The target was the type II toxin-antitoxin system MqsA family antitoxin from Bacillota.

Target sequence: MDCFLCKGKLTESTTTYVADLGNIIVIVKNVPCHKCIQCGEESFSGTVVAQLERIVDQLRSTLTEIAVVNYDNRAA

Starting antibody Fv, numbered sequentially along each chain: VH: QVQLVQSGAEVKKPGASVKVSCKAFGYEFTDLTIHWVRQAPGQGLEWVGWIRILDGTTRYAQKFQGRVTMTRDTSISTAYMELSRLRSDDTAVYYCARSASYKSDILASWGQGTMVTVSS VL: DIQMTQSPSSVSASVGDRVTIACQASQYIYNNLNWYQQRPGKAPQLLIYAASNLKSGVPSRFSGSGSGTDFTLTINSLQPEDFATYYCQQDRFYPLTFGGGTKLEIK

Predicted structure:
């Protein structure tokens, strides 16, 4: 599996996803990603994208102004 | 790989609005940010803004703030750019482009462009 | 906003020539400089990112160099398909800004 930009090797990693939705800032920690060891670009699989969408959608309507959750646990 | 297909050419009068679509195709459809860049006839490139498809967040160049609205429909992997209160100097080809990743502003893949002509 | 100044605005060259195109940023942008090629009637295409890295599939006759404020795109041994307009773009600060373009024409 090669990086789209540079064809460098991809390694499994984690990253923090941050979305400022206006009414809430959502921070999702330990999101699985692939990181290029050469250029550092990060990408998510389709499964991870679907889960992130679900997590963000569930938090979008809460009454808090900031939510910090773990990807594996969804809600900390 | 990922392809970006834009809606067809538009002709508008001054004061009207235009909405251009940009549909993404491909199995590696992950954390896209869609940028919009325009090019007036015979001129260079001008960044309009971006929308992150996953969560709908946006950023606009100040020049367009208040006139541009970017939206997306995740169910059909489509981004939209609407520009209001059109004037003749908005005549341009409008491109959508995807970033290399959601954190990147490197414009890795481009749509074919949509000509918007604003004339009285 | 960061102004990106390209020079020359146009250059006339022959197949086989070596061409250099300069791009200067009005502020320090580290290596946050990308180059795009635009053939007539077509969308731009990414050539080089982060000042010096070729996008996969781009011929090795293209190279980029520079950092900070002064950047160069070099095309060695021009081919017929290289006659196009070239744009630099900075991605360090919003708004993203492009150079004015350099049109490379056949002599």
């Amino acid at each position: 599996m090669d990086c789209f930009l540079c064809k460098g090797k991809l390694t499994e990693s984690t990253t923090t996803y941050v979305a400022d939705l206006g009414n809430i800032i959502v921070i999702v920690k330990n999101v699985p990603c692939h990181k290029c060891i050469q250029c550092g670009e990060e990408s998510f699989s389709g499964t991870v994208v679907a889960q992130l969408e679900r997590i963000v959608d569930q938090l979008r309507s809460t009454l808090t102004e900031i939510a910090v959750v773990n990807y594996d646990n969804r809600a900390a | 790989q990922v392809q970006l297909v834009q809606s067809g050419a538009e002709v508008k009068k001054p004061g009207a609005s235009v909405k251009v679509s940009c549909k993404a195709f491909g199995y590696e459809f992950t954390d896209l940010t869609i940028h919009w860049v325009r090019q007036a006839p015979g001129q260079g490139l001008e960044w309009v803004g971006w929308i992150r498809i996953l969560d709908g967040t946006t950023r606009y160049a100040q020049k367009f703030q208040g006139r541009v609205t970017m939206t997306r429909d995740t169910s059909i992997s489509t981004a939209y750019m609407e520009l209001s209160r059109l004037r003749s100097d908005d005549t341009a080809v409008y491109y959508c482009a995807r970033s290399a990743s959601y954190k990147s502003d490197i414009l890795a893949s481009w749509g074919q462009g949509t000509m918007v002509t604003v004339s009285s | 906003d960061i102004q990106m100044t390209q020079s020359p605005s146009s250059v006339s060259a022959s197949v086989g020539d070596r061409v250099t195109i300069a791009c200067q940023a009005s502020q320090y942008i580290y290596n946050n400089l990308n180059w795009y090629q635009q053939r007539p009637g077509k969308a731009p295409q990414l050539l080089i990112y982060a000042a010096s890295n070729l996008k996969s599939g781009v011929p090795s006759r293209f190279s980029g160099s520079g950092s900070g404020t002064d950047f160069t795109l070099t095309i060695n041994s021009l081919q017929p398909e290289d006659f196009a307009t070239y744009y630099c773009q900075q991605d360090r600060f919003y708004p993203l800004t492009f150079g004015g373009g350099t049109k490379l024409e056949i002599k």

Every structure and binding outcome here was predicted from a modeled interface, not measured.

Heavy-chain Leu54Arg + light-chain Ser56Val yielded a mutant predicted to grip the target less firmly than the starting design, which remained the running best. Leu54 in CDR-H2 had rested against target Tyr17, Leu52 and Glu53, while Ser56 in CDR-L2 touched target Lys7 and shared a backbone hydrogen bond with Leu5. The mutant could not be placed reliably, so its contacts were unknown.

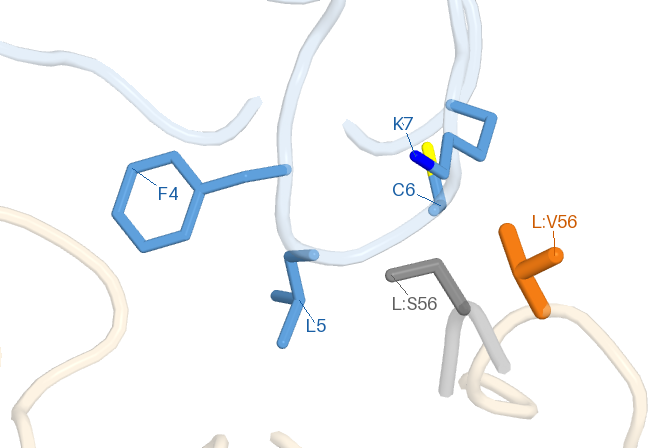
Light-chain Ser56Val is shown by target Leu5 and Lys7, with the old side chain gray, the new one orange and target residues blue. The close-ups each come from a single predicted structure, whose polar contacts are dashed; the text follows the consensus of the predictions, so the two can differ.

Heavy-chain Leu54His + light-chain Ser56Asp was evaluated for binding, and the prediction was unfavorable. Again no dependable pose emerged. Both mutants put a polar side chain where leucine had met a partly hydrophobic patch, a plausible cost, though the Ser56 replacements could equally have been responsible.

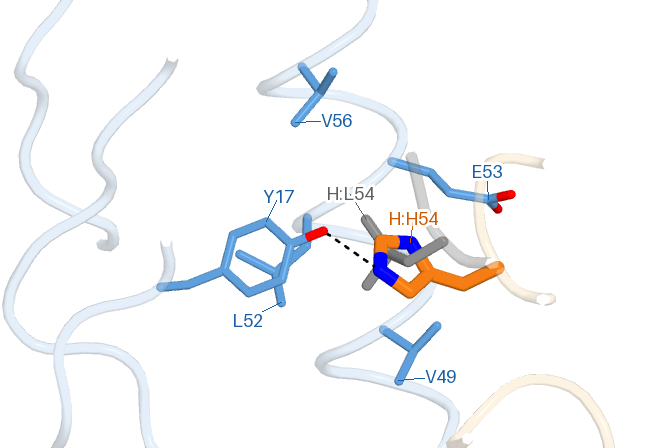
Heavy-chain Leu54His is shown by target Tyr17, Leu52 and Glu53.

For predicted binding, heavy-chain Asp31Phe + Asp55Phe was beneficial, and this mutant became the running best. The pose shifted. Position 31 in CDR-H1 moved from target Phe44 to Gly46 and Val49, while position 55 in CDR-H2 left target Tyr17, Ala19, Leu21 and Arg60 for Glu53, Arg54 and Asp57. Aromatic rings probably covered this helix better than carboxylates could, especially near its acidic residues.

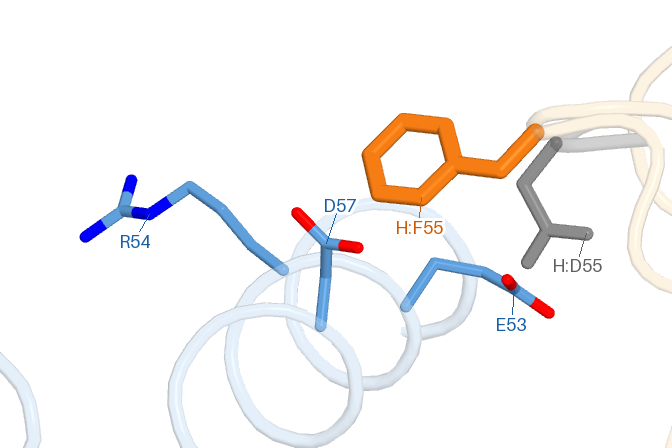
Heavy-chain Asp55Phe is shown by target Glu53, Arg54 and Asp57, with the old binder overlaid on the new pose.

With heavy-chain Thr57Ile + light-chain Lys55Arg, modeled binding improved, and both replacements were kept. Thr57 in CDR-H2 had only grazed target Glu53 and Arg60, whereas isoleucine settled against Leu21, Val56 and Arg60. Heavy-chain Arg52 also gained a hydrogen bond to target Tyr17. Light-chain position 55 stayed peripheral, suggesting that the added hydrophobic packing mattered more.

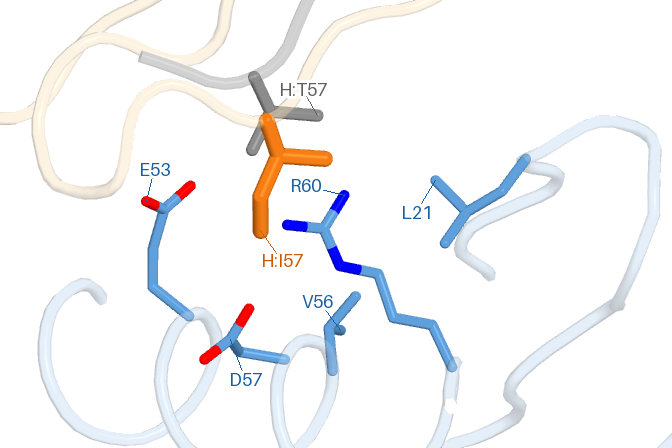
Heavy-chain Thr57Ile is shown by target Leu21, Val56 and Arg60.

The heavy-chain Arg98Val + Lys103Arg mutant fell far short of the running best in computed binding. In CDR-H3, valine lost the contact Arg98 had made with target Phe4. Arg103 kept the salt bridge to target Glu42 and hydrogen-bonded to Thr15 and Thr16, but left Phe44. The pose shifted, and those bonds apparently could not offset the losses.

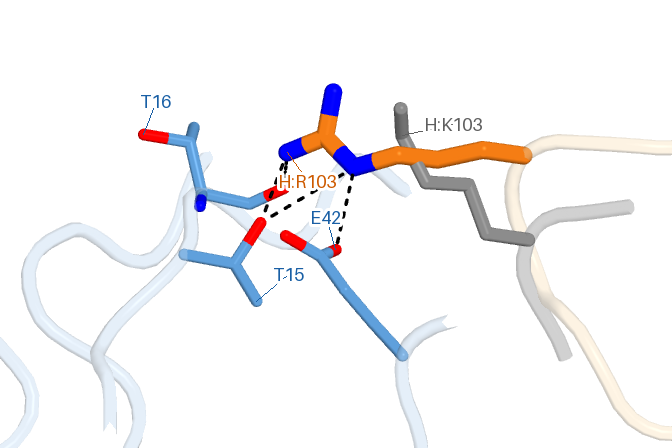
Heavy-chain Lys103Arg is shown by target Thr15, Thr16 and Glu42, with the old binder overlaid on the new pose.

Given heavy-chain Phe55Lys + Arg59Ser, predicted binding dropped sharply. These replacements removed the ring lying along the target helix and the CDR-H2 arginine that formed a salt bridge with target Asp20. Either loss could have hurt, but there was no reliable pose to consult.

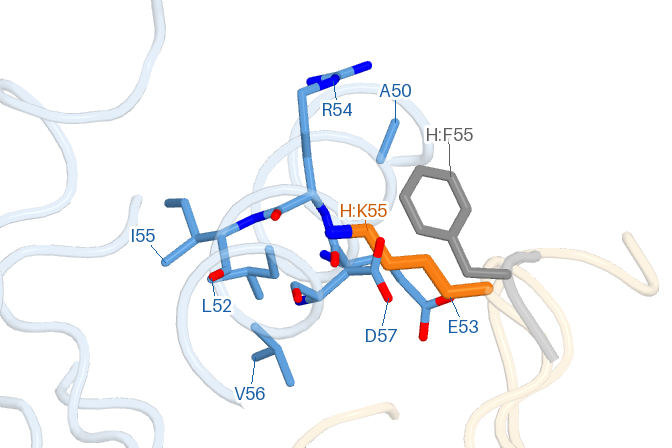
Heavy-chain Phe55Lys is shown by target Glu53, Arg54 and Asp57, overlaid on the earlier pose.

Heavy-chain Phe31Ile + Arg98Tyr yielded a binder expected to hold the target far less firmly. Isoleucine kept target Val49 but lost Gly46, while tyrosine still met Phe4. The pose shifted, breaking CDR-H2 hydrogen bonds to target Tyr17 and Glu53, so merely retaining contact with Phe4 seemed insufficient.

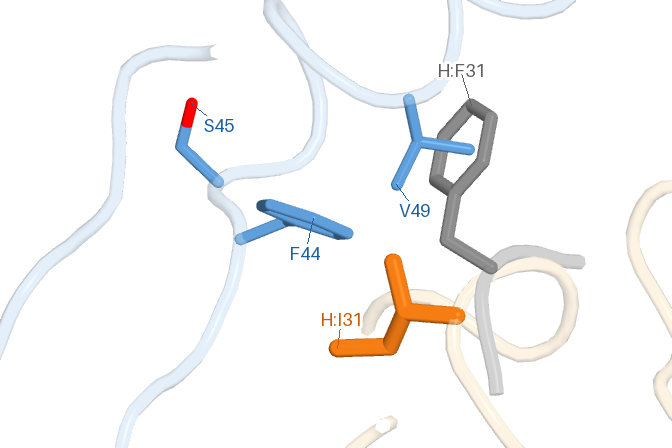
Heavy-chain Phe31Ile is shown by target Phe44 and Val49, with the old binder overlaid on the new pose.

For heavy-chain Arg52Gln + light-chain Tyr49Trp, the binding prediction was strongly unfavorable. The shorter glutamine lost arginine's hydrogen bond to target Tyr17. At framework position 49, tryptophan kept target Leu5 and Cys39 but traded Glu41 for Cys6. Lost reach or added bulk may have driven the accompanying shift in pose.

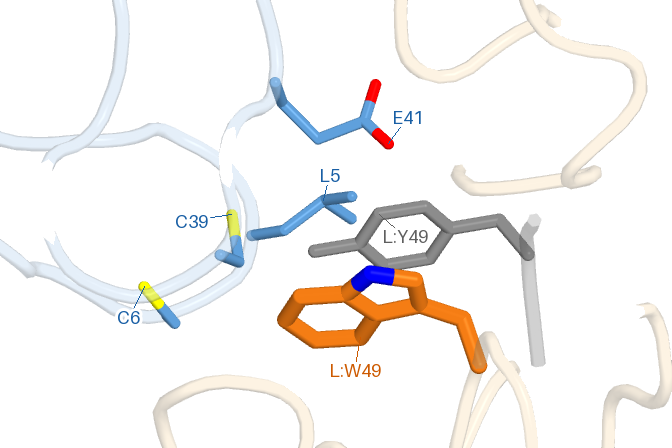
Light-chain Tyr49Trp is shown by target Leu5, Cys6, Cys39 and Glu41.

Heavy-chain Arg98Tyr + Tyr102Ala was very harmful to modeled binding. Tyr102 in CDR-H3 had nestled among target Tyr17, Phe44, Val49 and Leu52 while hydrogen-bonding to Glu53. Alanine met only target Glu42, Ser43 and Phe44, and Tyr98 made no lasting contact. Vacating so broad a hydrophobic patch was probably costly.

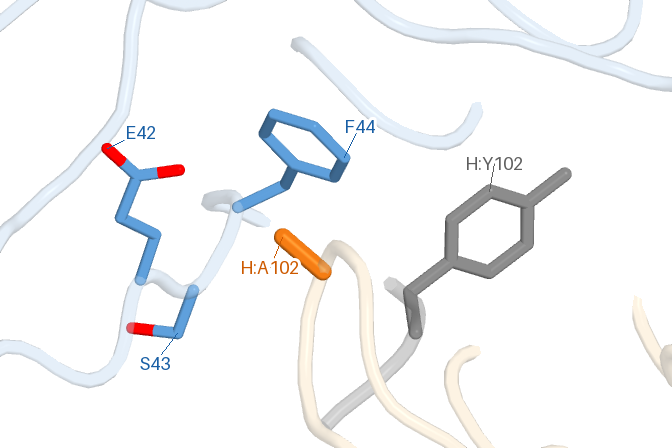
Heavy-chain Tyr102Ala is shown by target Glu42, Ser43 and Phe44, with the old binder overlaid on the new pose.

With heavy-chain Arg98Trp + Ser104Tyr, predicted binding deteriorated severely. Arg98 had leaned on target Phe4, and Ser104 had just brushed Glu41. Two large rings might have crowded CDR-H3, but the pose was too uncertain to tell.

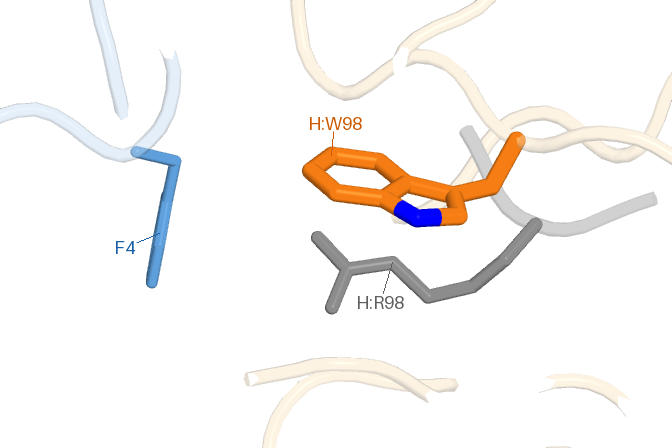
Heavy-chain Arg98Trp is shown by target Phe4.

The heavy-chain Arg59Ser + Ala108Lys mutant greatly underperformed the running best in computed binding. It had no dependable pose. Serine could not supply the salt bridge to target Asp20, and a long, charged lysine may have fitted poorly where CDR-H3's small Ala108 had met target Phe4.

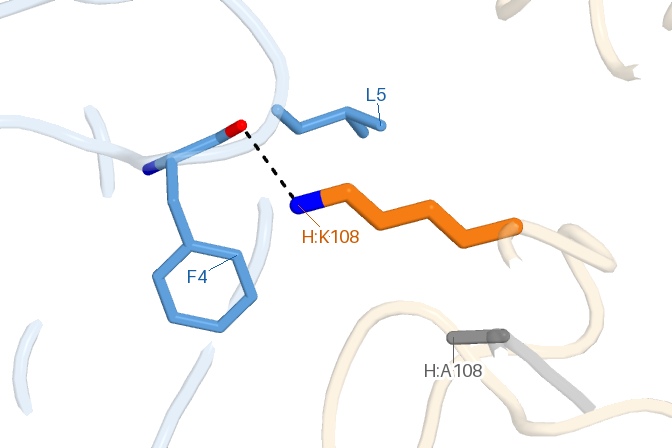
Heavy-chain Ala108Lys is shown by target Phe4 and Leu5.

Given heavy-chain Trp50Ile + Asp105Asn, predicted binding rose, making this the running best. Trp50 in CDR-H2 had scarcely reached target Leu21, and neither Ile50 nor either residue at CDR-H3 position 105 made steady contact. Heavy-chain Arg59 moved some packing from target Asp20 to Gly22, but the contacts did not explain the gain.

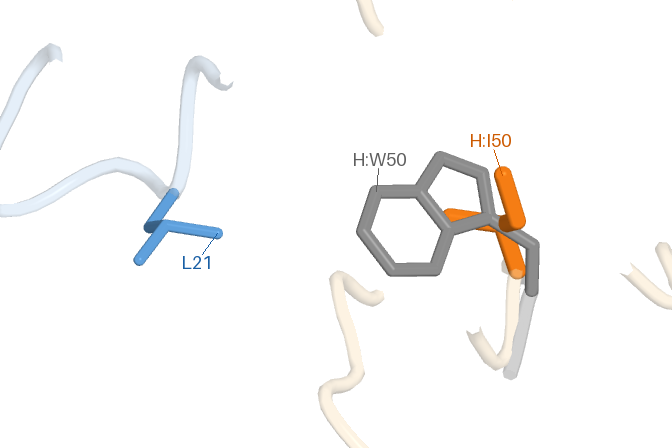
Heavy-chain Trp50Ile is shown by target Leu21.

Heavy-chain Arg98Tyr + Ser101Arg produced a binder predicted to grip far more weakly. Ser101 in CDR-H3 had touched target Ser43 and hydrogen-bonded to the Glu42 backbone, a close approach that may leave little room for arginine. Without a reliable pose, this could not be weighed against losing Arg98 beside target Phe4.

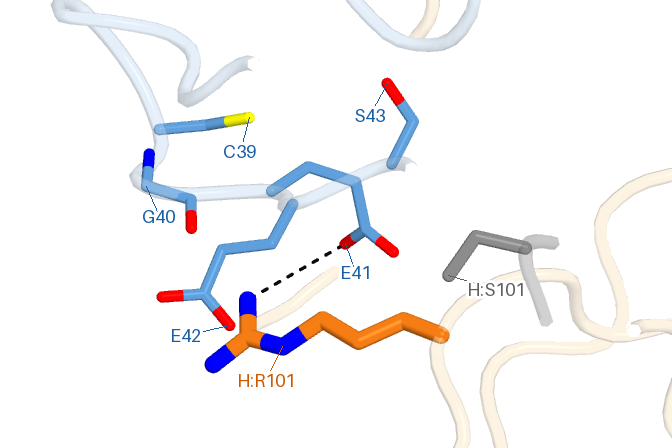
Heavy-chain Ser101Arg is shown by target Glu41, Glu42 and Ser43.

Heavy-chain Phe31Tyr + Tyr102Val received an unfavorable binding prediction. Tyr31 preserved the contacts with target Gly46 and Val49, but Val102 retained only Phe44 from tyrosine's former partners. As with alanine, a smaller side chain seemed unable to fill that patch, despite new polar contacts elsewhere.

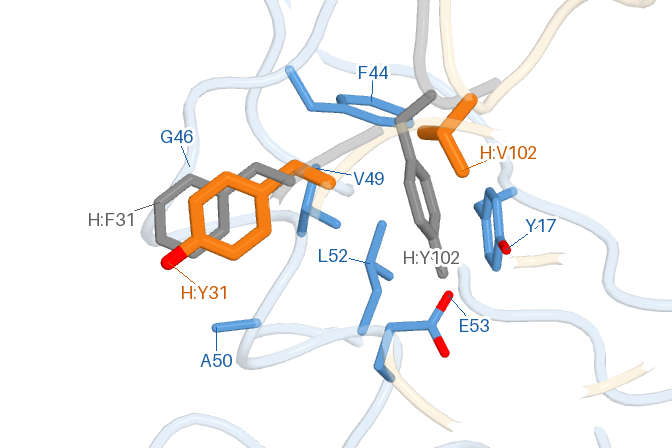
Heavy-chain Phe31Tyr + Tyr102Val is shown by target Tyr17, Phe44, Gly46 and Val49.

For modeled binding, heavy-chain Arg52Phe + light-chain Tyr49Thr was highly damaging, and no trustworthy pose emerged. Phenylalanine could not reproduce arginine's hydrogen bond to target Tyr17, and threonine was probably too short to span Leu5, Cys39 and Glu41. These positions had again changed together, leaving their separate roles unresolved.

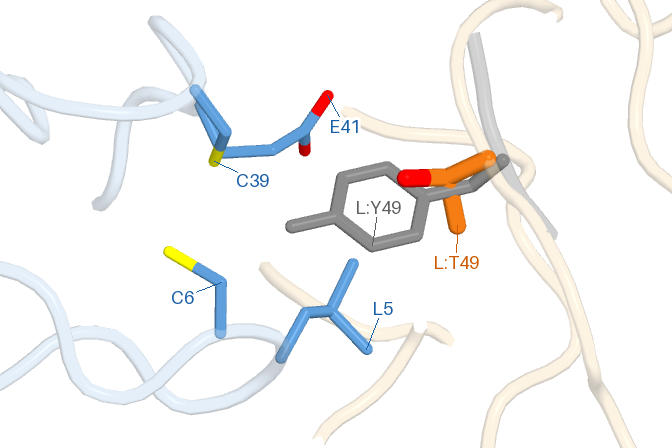
Light-chain Tyr49Thr is shown by target Leu5, Cys39 and Glu41, overlaid on the earlier pose.

With heavy-chain Ile106His + Ala108Tyr, computed binding worsened greatly. These aliphatic CDR-H3 residues had lain against target Leu5 and Phe4, respectively. More polar rings may have suited that hydrophobic loop poorly, although the mutant's placement was uncertain.

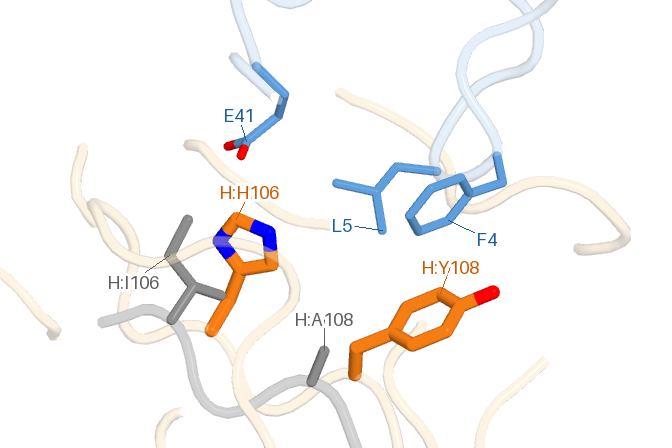
Heavy-chain Ile106His + Ala108Tyr is shown by target Phe4, Leu5 and Glu41.

The heavy-chain Phe31Tyr + Arg98Tyr mutant trailed far behind the running best in predicted binding. Tyr31 kept target Val49 and traded Gly46 for Phe44, hydrogen-bonding to its backbone, while Tyr98 and heavy-chain Val2 lost hold of target Phe4. Every mutant lacking Arg98 fared far worse, suggesting that it mattered, though it was never replaced alone.

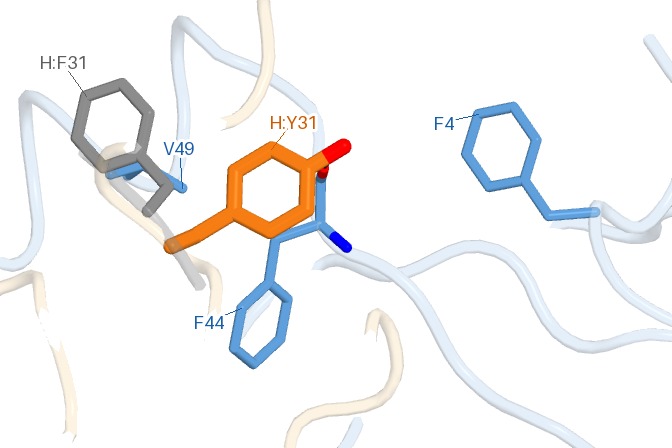
Heavy-chain Phe31Tyr is shown with target Phe4, Phe44 and Val49, with the old binder overlaid on the new pose.

The overall best design, predicted to bind far better than the start, carried heavy-chain Asp31Phe + Trp50Ile + Asp55Phe + Thr57Ile + Asp105Asn and light-chain Lys55Arg.

Final sequence: VH: QVQLVQSGAEVKKPGASVKVSCKAFGYEFTFLTIHWVRQAPGQGLEWVGIIRILFGITRYAQKFQGRVTMTRDTSISTAYMELSRLRSDDTAVYYCARSASYKSNILASWGQGTMVTVSS VL: DIQMTQSPSSVSASVGDRVTIACQASQYIYNNLNWYQQRPGKAPQLLIYAASNLRSGVPSRFSGSGSGTDFTLTINSLQPEDFATYYCQQDRFYPLTFGGGTKLEIK

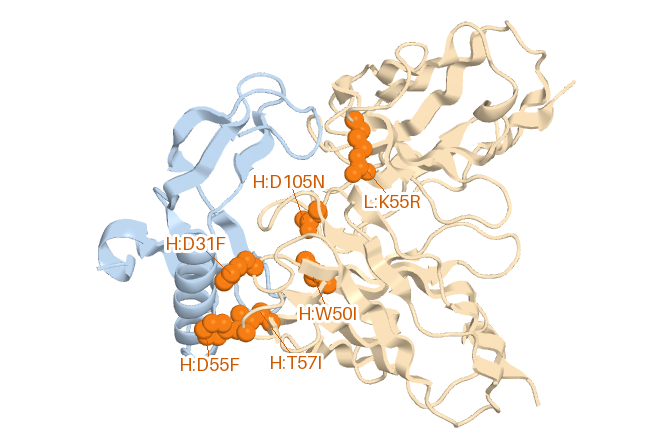
The final complex is shown with the target pale blue, the binder pale orange and the replaced side chains as orange spheres.

The predictions favored aromatic and hydrophobic cover for the target helix, supplied by heavy-chain Phe31, Leu54, Phe55 and Ile57, with Tyr102 reaching between that helix and target Tyr17 and Phe44. Around this core they favored polar partners: heavy-chain Arg52 for target Tyr17, Arg59 for Asp20, and Ser101 and Lys103 for Glu42. The target loop bearing Phe4 and Leu5 was best served by heavy-chain Arg98 and the aliphatic Ile106 and Ala108, alongside light-chain Tyr49 and Ser56.

Because replacements came in pairs, each positional preference remained an inference. On the heavy chain, the predictions argued against charge at positions 31, 54 and 55, shrinking Tyr102, adding bulk at 101 or 108, and giving up the arginines at 52, 59 and 98.